# Substitutions in a minibinder against a JAB domain-containing protein

The target is a JAB domain-containing protein from Myxococcota.

Target sequence: MAKASLPMNEHPQYPGLPWVTGDLTIAAEVLEEIEAHARAEYPSECCGFVFGPADQARRLDASTREENEADKYHRMDPETFPRTSKEYFKINELRASRTMEEAEKAGRPLKVVYHSHCDAGAYFSDEDKATFSQNGTLMWPCAFLVVSVQEGEVVERKLWVHVPGSDDFQESPLMVR

Starting binder sequence: QPPPFPFSLPLQKITRLNEDYFLVRFSGGVAMIVSPEELPEVLERVPEGARERERERERERER

Backbone model:
Amino acid sequence: MAKASLPMNEHPQYPGLPWVTGDLTIAAEVLEEIEAHARAEYPSECCGFVFGPADQARRLDASTREENEADKYHRMDPETFPRTSKEYFKINELRASRTMEEAEKAGRPLKVVYHSHCDAGAYFSDEDKATFSQNGTLMWPCAFLVVSVQEGEVVERKLWVHVPGSDDFQESPLMVR
Amino acid sequence: QPPPFPFSLPLQKITRLNEDYFLVRFSGGVAMIVSPEELPEVLERVPEGARERERERERERER
């Protein structure tokens, strides 16, 4: 019996949340706002959330800027948080959880977490992987957008999605409309 | 359904940093800093077994 190719558009942990596997379409004005945020925070990393309607599962049409708390955490406990906002981002996980819950109830789920890299490529770093995956389990039910800002200009953006059963991530298409 | 990140990870330790903040450590090197007002909500999101182990460790430290 021939094995079917894997056309799965759902992550095994998150059935019913198709955005977790990527292949997303973002409104041009939302991408422009994310890039403006990344430029404004340079040479610090920025971060935020991207939303869209539940009934257009792969559509992204709104975003919010979130405070990067990396410098605050570094000042409070530099042994646990040795990196600053120049190379690290930290989102308040309690606020993120509340935001996800409220967005789901409103029918406009949080689909993407974004952050920027300063003077580095839009790769998904080992630190990013450790943050969002533990022992093969995807910890946040979303995809991840990395925006590269080099010398104050946005030069690249990549959408990253979890590879089920691993702590690895892979690129996925992001279309602008 | 399981609690979202990081609350589904085993809770390992809570340390008071100062009057305003606690450090909450989970497995896998994951940690967050929370205020006294935030700490009860963090504990509500953690599975009950992890909360009970932390209460037991606190009682042992006080002896």

All structures and changes in binding described here are computed predictions, not measurements.

## 1. Variant F5Q, G28H, A31W, E41W

In the starting binder, the first parent sequence, F5 rests on target E93, M139 and W140, A31 touches target F81, and E41 forms a salt bridge with target R98. What happens to affinity with these substitutions?

Prediction: Affinity falls sharply, and no reliable pose emerges. Lost aromatic packing, a lost charge pair or crowding by the tryptophans could each contribute.

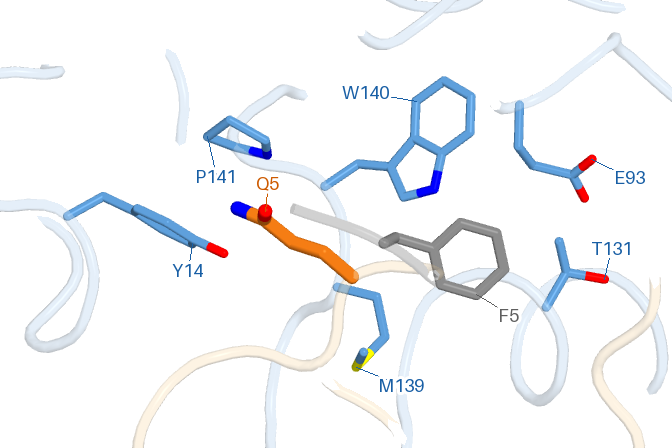
F5Q overlaid on the parent's pose near target E93, M139 and W140, with the old side chain gray, the new one orange and target residues blue. The close-ups each come from a single predicted structure, whose polar contacts are dashed; a bond that most other predictions lack is treated as absent in the text.

## 2. Variant Q1G, S8F, N18D

Of these binder residues, only loop residue S8 reaches the target, grazing its M139. Does binding get worse or better?

Prediction: Most likely neither. F8 lies against target T137 and M139, but the variant gains nothing overall and is set aside.

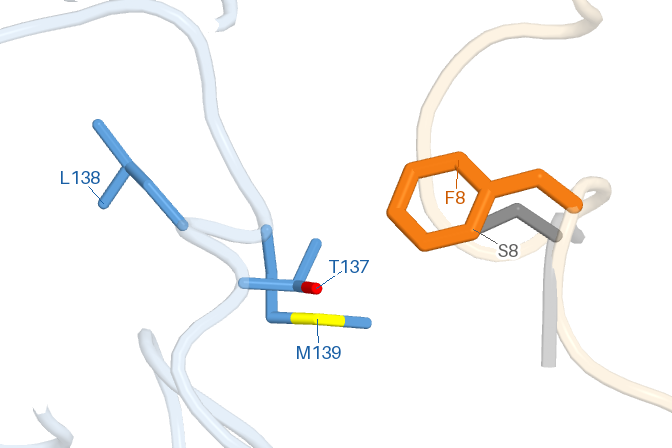
S8F beside target T137, L138 and M139.

## 3. Variant G28A, V30A, M32Q, I33V

On the binder's third strand, M32 touches target E93, and I33 nestles against target Y73, M76 and F81. Does this variant reduce binding?

Prediction: Yes, greatly, leaving no dependable pose. A polar glutamine and a shorter valine may undermine the strand's hydrophobic packing.

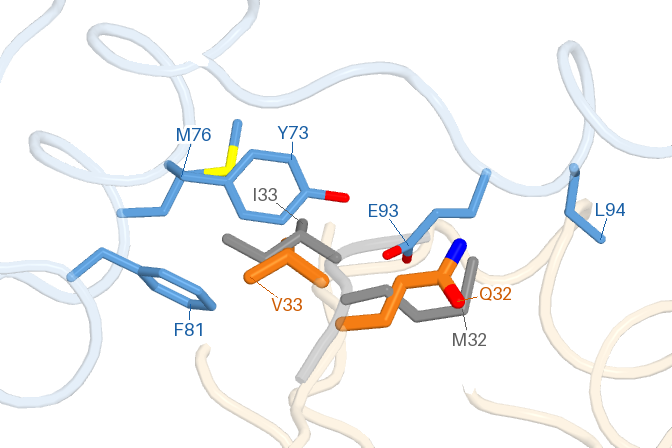
I33V and M32Q near target Y73, M76, F81 and E93.

## 4. Variant F7M, G28E, M32N, E38R

Consider these substitutions, where binder F7 and E38 touch target L94 and M32 meets target E93. Do they raise, lower or preserve binding?

Prediction: They lower it steeply, and the binder cannot be placed with confidence. Position 32 again turns polar, a possible shared cause.

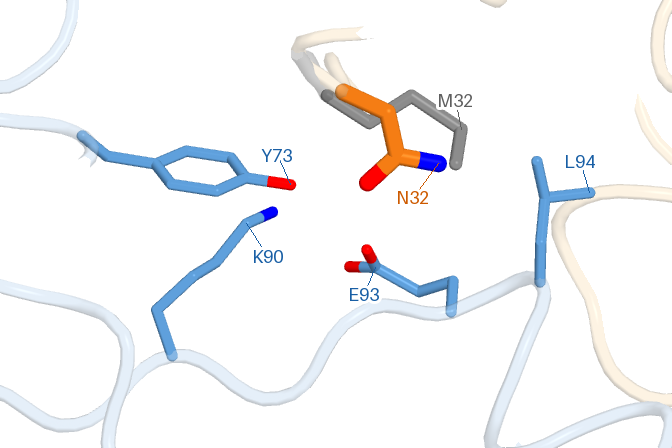
M32N among target Y73, K90, E93 and L94.

## 5. Variant F7N, R25K, V30Y, I33W

Binder F7 touches target L94, R25 hydrogen-bonds to target T80, and I33 sits against target Y73, M76 and F81. Does the variant still hold on as well?

Prediction: No, far less well, with no trustworthy pose. Tryptophan may be too large for position 33, though its effect is not isolated.

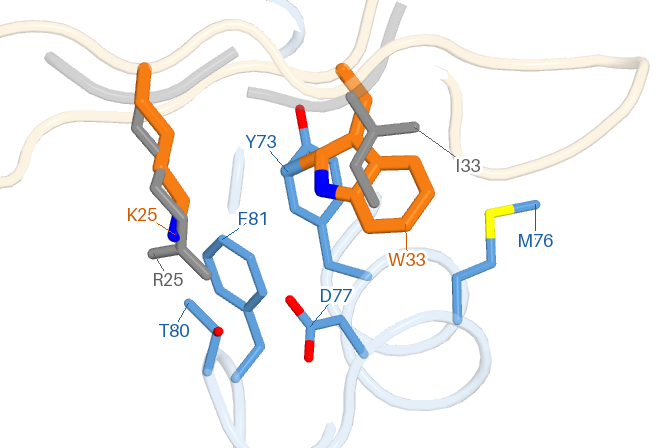
I33W and R25K near target Y73, M76, T80 and F81.

## 6. Variant P4L, M32Q, R45Q

Binder M32 contacts target E93, while R45, in the first helix, touches target L94 and pairs with target E101. What happens to affinity?

Prediction: It falls sharply, and the pose is unresolved. Glutamine supplies neither methionine's hydrophobic surface nor arginine's charge, and either loss could matter.

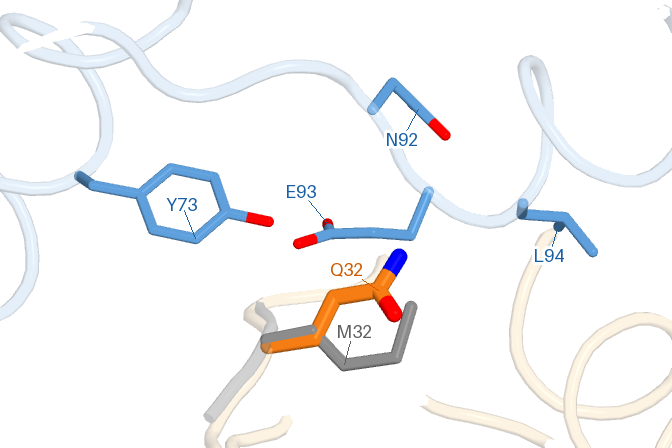
M32Q near target Y73, N92, E93 and L94.

## 7. Variant S8I, L17F, R25I

Binder S8 and L17 brush target M139 and D77 respectively, and R25 hydrogen-bonds to target T80. Is binding worse or better with this variant?

Prediction: Worse, most likely. I8 settles on target M139 and F17 on target M76 and D77, while I25 loses contact. These mixed changes leave the cause unclear.

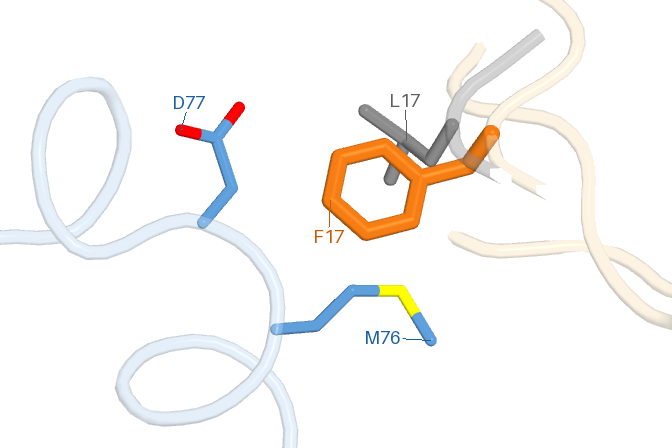
L17F beside target M76 and D77.

## 8. Variant S8F, L9P, S27A, P36K

In the binder's opening loop, S8 grazes target M139 and L9 touches target Q134 and M139. S27 skims target Q134, and P36 makes no lasting contact. Does this variant reduce binding?

Prediction: No, it increases it, and this becomes the parent sequence. The pose shifts: F8 meets target E93, P9 keeps leucine's partners, F5 leaves its old site, and R45 hydrogen-bonds to target S97. Proline may stiffen the loop and position F8, since S8F also appears in the neutral variant 2.

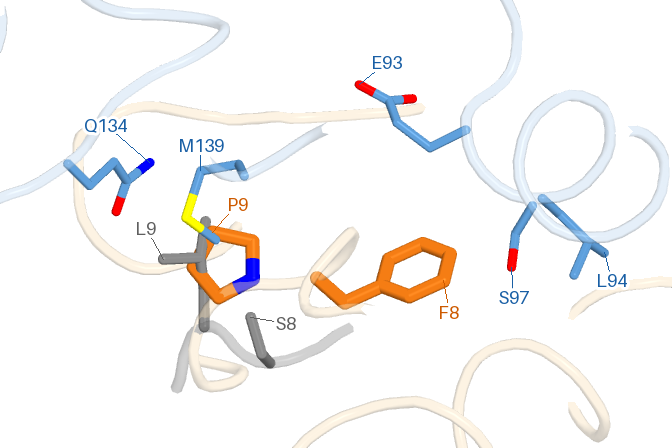
L9P and S8F near target E93, Q134 and M139.

## 9. Variant N18D, E44R, V46A

Consider these peripheral binder positions, of which only N18 grazes the target, at M76. Is binding raised, lowered or preserved?

Prediction: Preserved, and the parent sequence stays. None of the new side chains makes steady contact, which probably explains the tolerance.

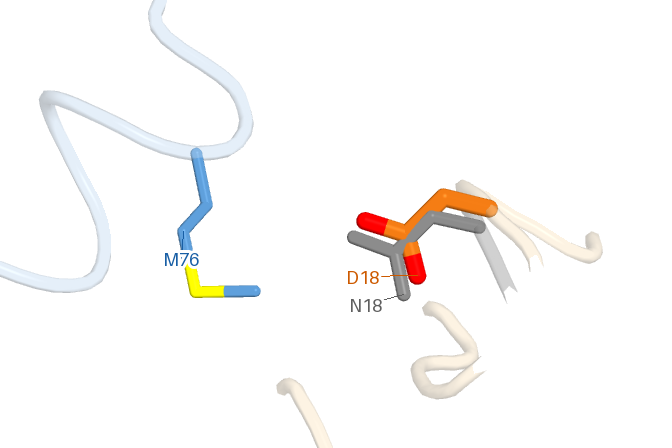
N18D beside target M76.

## 10. Variant F8N, G28T, M32N

Binder F8 and M32 both lean on target E93, and G28 brushes target Q134. Does the variant hold on as well as before?

Prediction: No, less well. N8 disengages, T28 touches target Q134, and N32 hydrogen-bonds to target K90 and E93. Polar groups must shed water to bond, so the new bonds may not repay the lost packing.

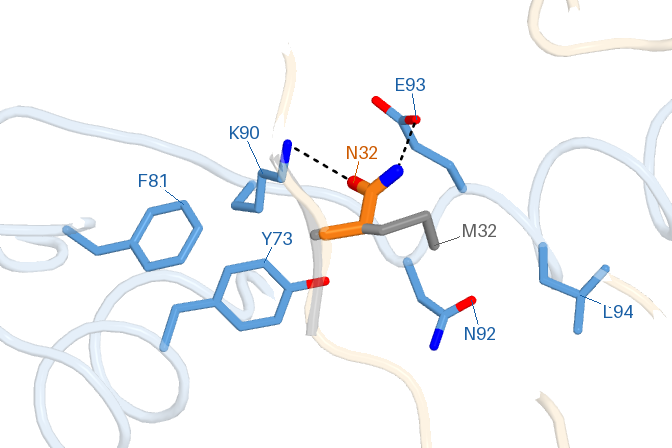
M32N near target Y73, K90 and E93.

## 11. Variant A27S, P47A, E48A

Binder A27, on the second strand, skims target Q134, while P47 and E48 lack stable contacts. What happens to affinity?

Prediction: It holds steady, and the parent sequence stays. S27 hydrogen-bonds to target Q134, perhaps merely replacing bonds to water.

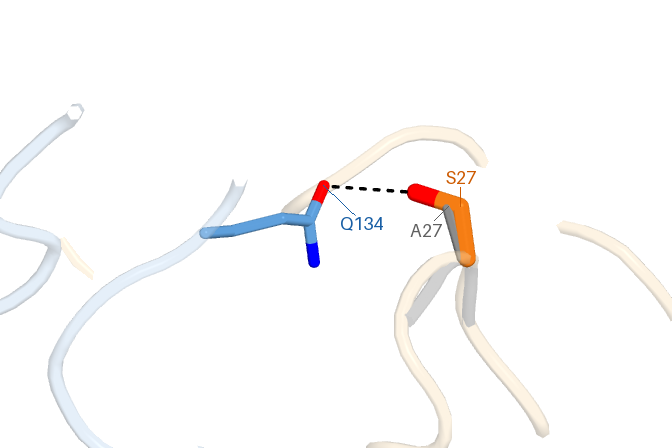
A27S beside target Q134.

## 12. Variant F5M, P6L, E41Q, V42Y

Binder F5 now touches target M100, E101 and P141, and P6 grazes target M139. E41 and V42 contact target L94, with E41 also pairing with target R98. Does binding get worse or better?

Prediction: Much worse, most likely. L6 gains packing around target W140 and Y42 hydrogen-bonds to target E93, but M5 keeps only target E101 and Q41 loses the salt bridge. The losses may outweigh the gains.

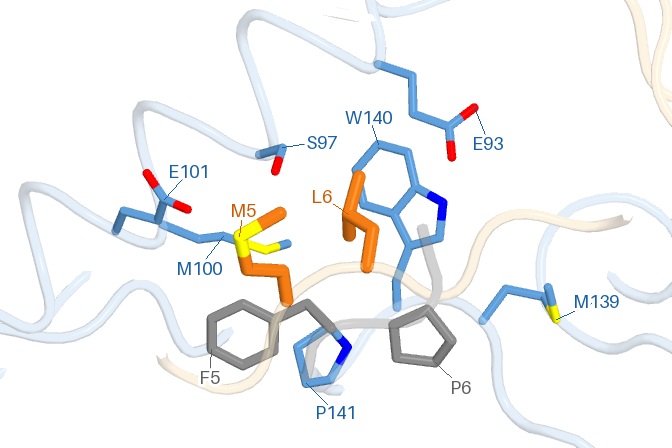
P6L and F5M near target M100, E101, W140 and P141.

## 13. Variant F8A, N18S, L23P

Binder F8 rests on target E93, and L23, on the second strand, on target F81. Does this variant reduce binding?

Prediction: Yes, severely. A8 and P23 only graze target M139 and D77 respectively. Proline lacks a backbone NH and may also disrupt the sheet.

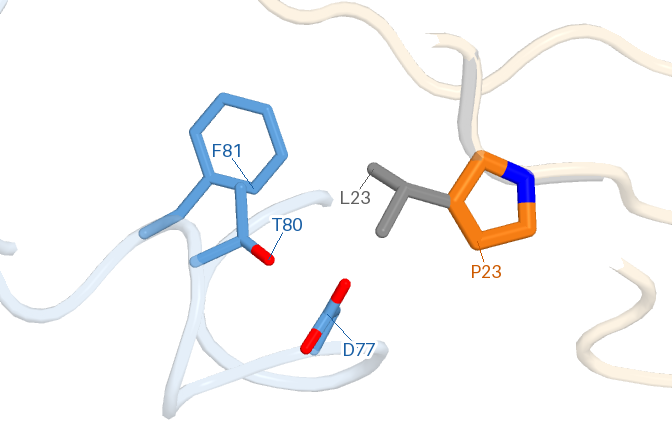
L23P near target D77, T80 and F81.

## 14. Variant F7Y, R25K, A31L

Consider binder F7, which brushes target M139, R25, which bonds to target T80, and A31, which touches target F81. Do these substitutions raise, lower or preserve binding?

Prediction: They preserve it, and are not carried forward. Y7 forms a backbone hydrogen bond with target M139, and L31 keeps alanine's contacts. K25 loses the bond to target T80, suggesting that it is dispensable or compensated.

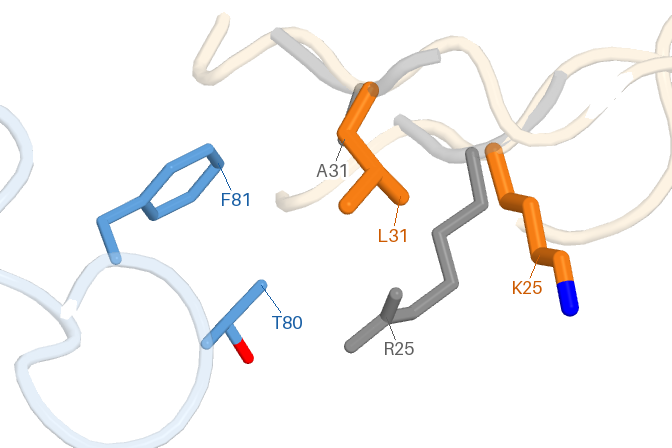
A31L and R25K beside target T80 and F81.

## 15. Variant F8N, P9L, N18D, K36P

Binder F8 contacts target E93, and P9 contacts target Q134 and M139. Does this variant still hold on as well?

Prediction: No, less well. L9 keeps proline's partners, but the pose shifts, N8 only skims target M139, and R45 loses its bond to target S97. This fits the idea that F8 and P9 help set the pose.

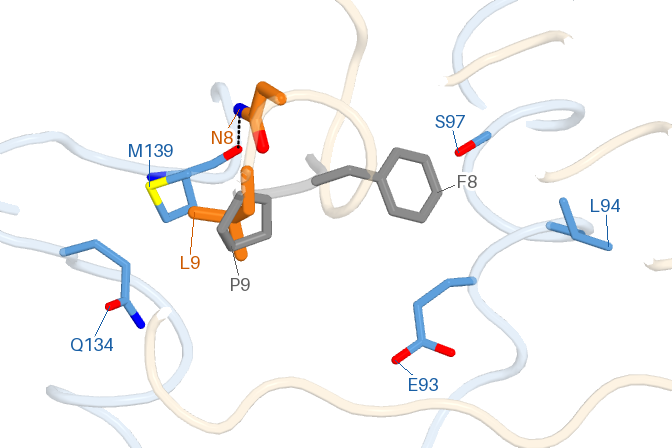
P9L and F8N near target E93, S97, Q134 and M139.

## 16. Variant Y21H, V34A, E48A

Binder Y21, on the second strand, lies against target M76, while V34 and E48 make no lasting contact. What happens to affinity?

Prediction: Affinity rises, and this becomes the parent sequence. H21 still touches target M76, while P6 gains packing against target P141 and L17 against target D77. Smaller side chains may let the binder settle more closely, but no single substitution can be credited.

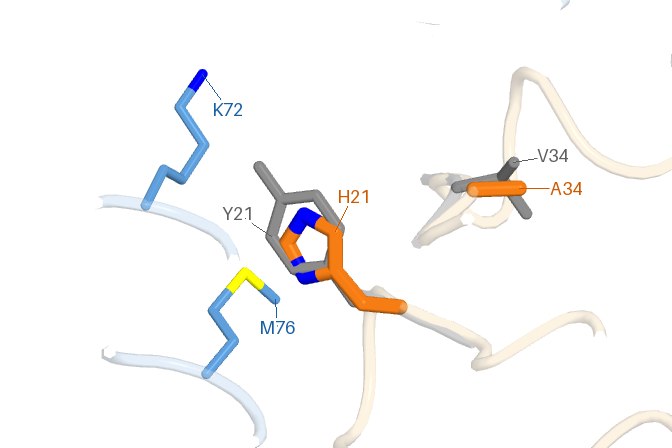
Y21H and V34A with target K72 and M76.

## 17. Variant N18V, E38L, R45N

Binder E38 and R45 touch target L94. R45 also hydrogen-bonds to target S97 and pairs with target E101, though near the like-charged target R98. Is binding worse or better?

Prediction: Far worse, most likely. L38 disengages, N45 retains only glancing contacts, and V42 leaves target L94. The helix seems to lose its anchoring.

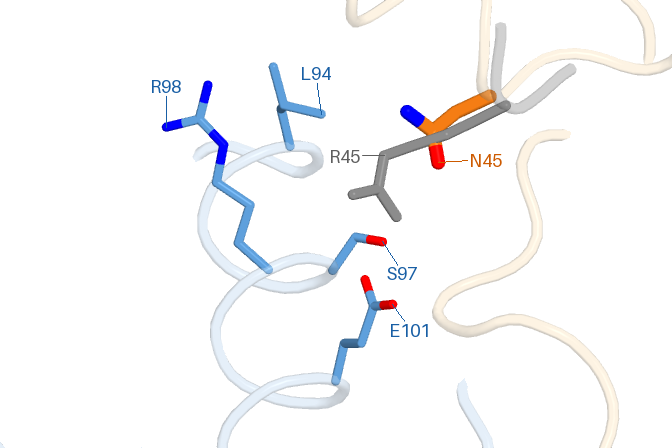
R45N near target L94, S97, R98 and E101.

## 18. Variant F7Y, H21V, L23I

Binder F7 now occupies a pocket of target A96, S97, M100, W140 and P141. H21 touches target M76, and L23 target T80 and F81. Does this variant reduce binding?

Prediction: Yes, it reduces it. Y7 moves out to target Y14, T137 and M139, I23 trades target F81 for D77, and V21 keeps target M76. The pocket may not accommodate tyrosine's hydroxyl, which would matter less in variant 14, whose parent has F7 outside it.

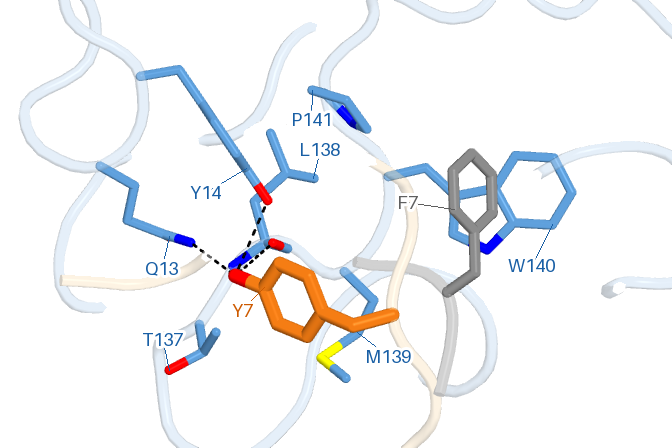
F7Y near target Y14, T137, M139 and W140.

## 19. Variant F7Y, L17R, E41L

Consider binder F7 in that pocket, L17 against target D77, and E41 paired with target R98. Do these substitutions raise, lower or preserve binding?

Prediction: They lower it. R17 gains a salt bridge with target D77, but L41 loses the one with target R98, and Y7 again leaves the pocket. Either loss could be responsible.

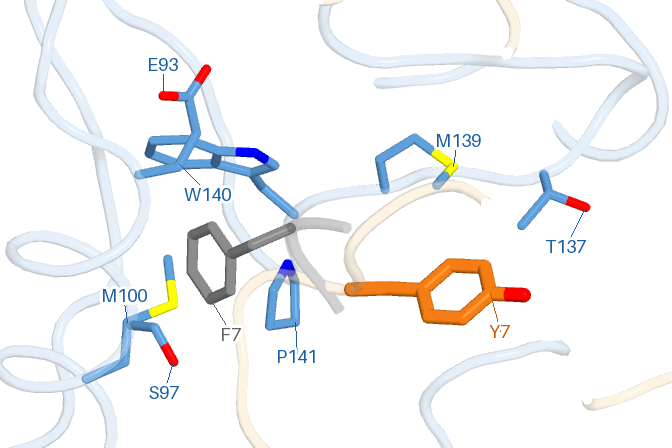
F7Y near target S97, M100, M139 and W140.

## What does this target want from a binder?

The best design is variant 16, which carries S8F, L9P, Y21H, S27A, V34A, P36K and E48A. It has a confidently modelled interface and is predicted to bind far better than the start.

Final binder sequence: QPPPFPFFPPLQKITRLNEDHFLVRFAGGVAMIASKEELPEVLERVPAGARERERERERERER

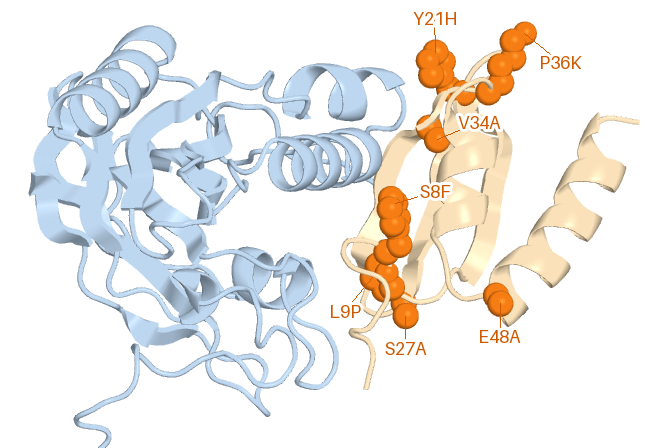
The final complex, with the target pale blue, the binder pale orange and side chains that differ from the start as orange spheres.

Because substitutions come in groups, preferences at single positions are inferences. In the binder's loop, the predictions favor phenylalanine at 7 in the pocket by target W140, phenylalanine at 8 against target E93 and L94, and proline at 9. On the strands, they favor hydrophobic L23, M32 and I33, which together cover target Y73, M76, F81 and E93, with backbone hydrogen bonds from A31 and I33 to target K90 and Y73. On the helix, they favor E38 and V42 against target L94, acidic E41 opposite target R98, and basic R45 opposite target E101.

The predictions disfavor variants with polar amides at binder position 32, small residues at 8, proline at 23, valine or tryptophan at 33, uncharged residues at 41 or 45, or tyrosine at 7 once the pocket is occupied. Added contacts alone do not reliably improve predicted binding.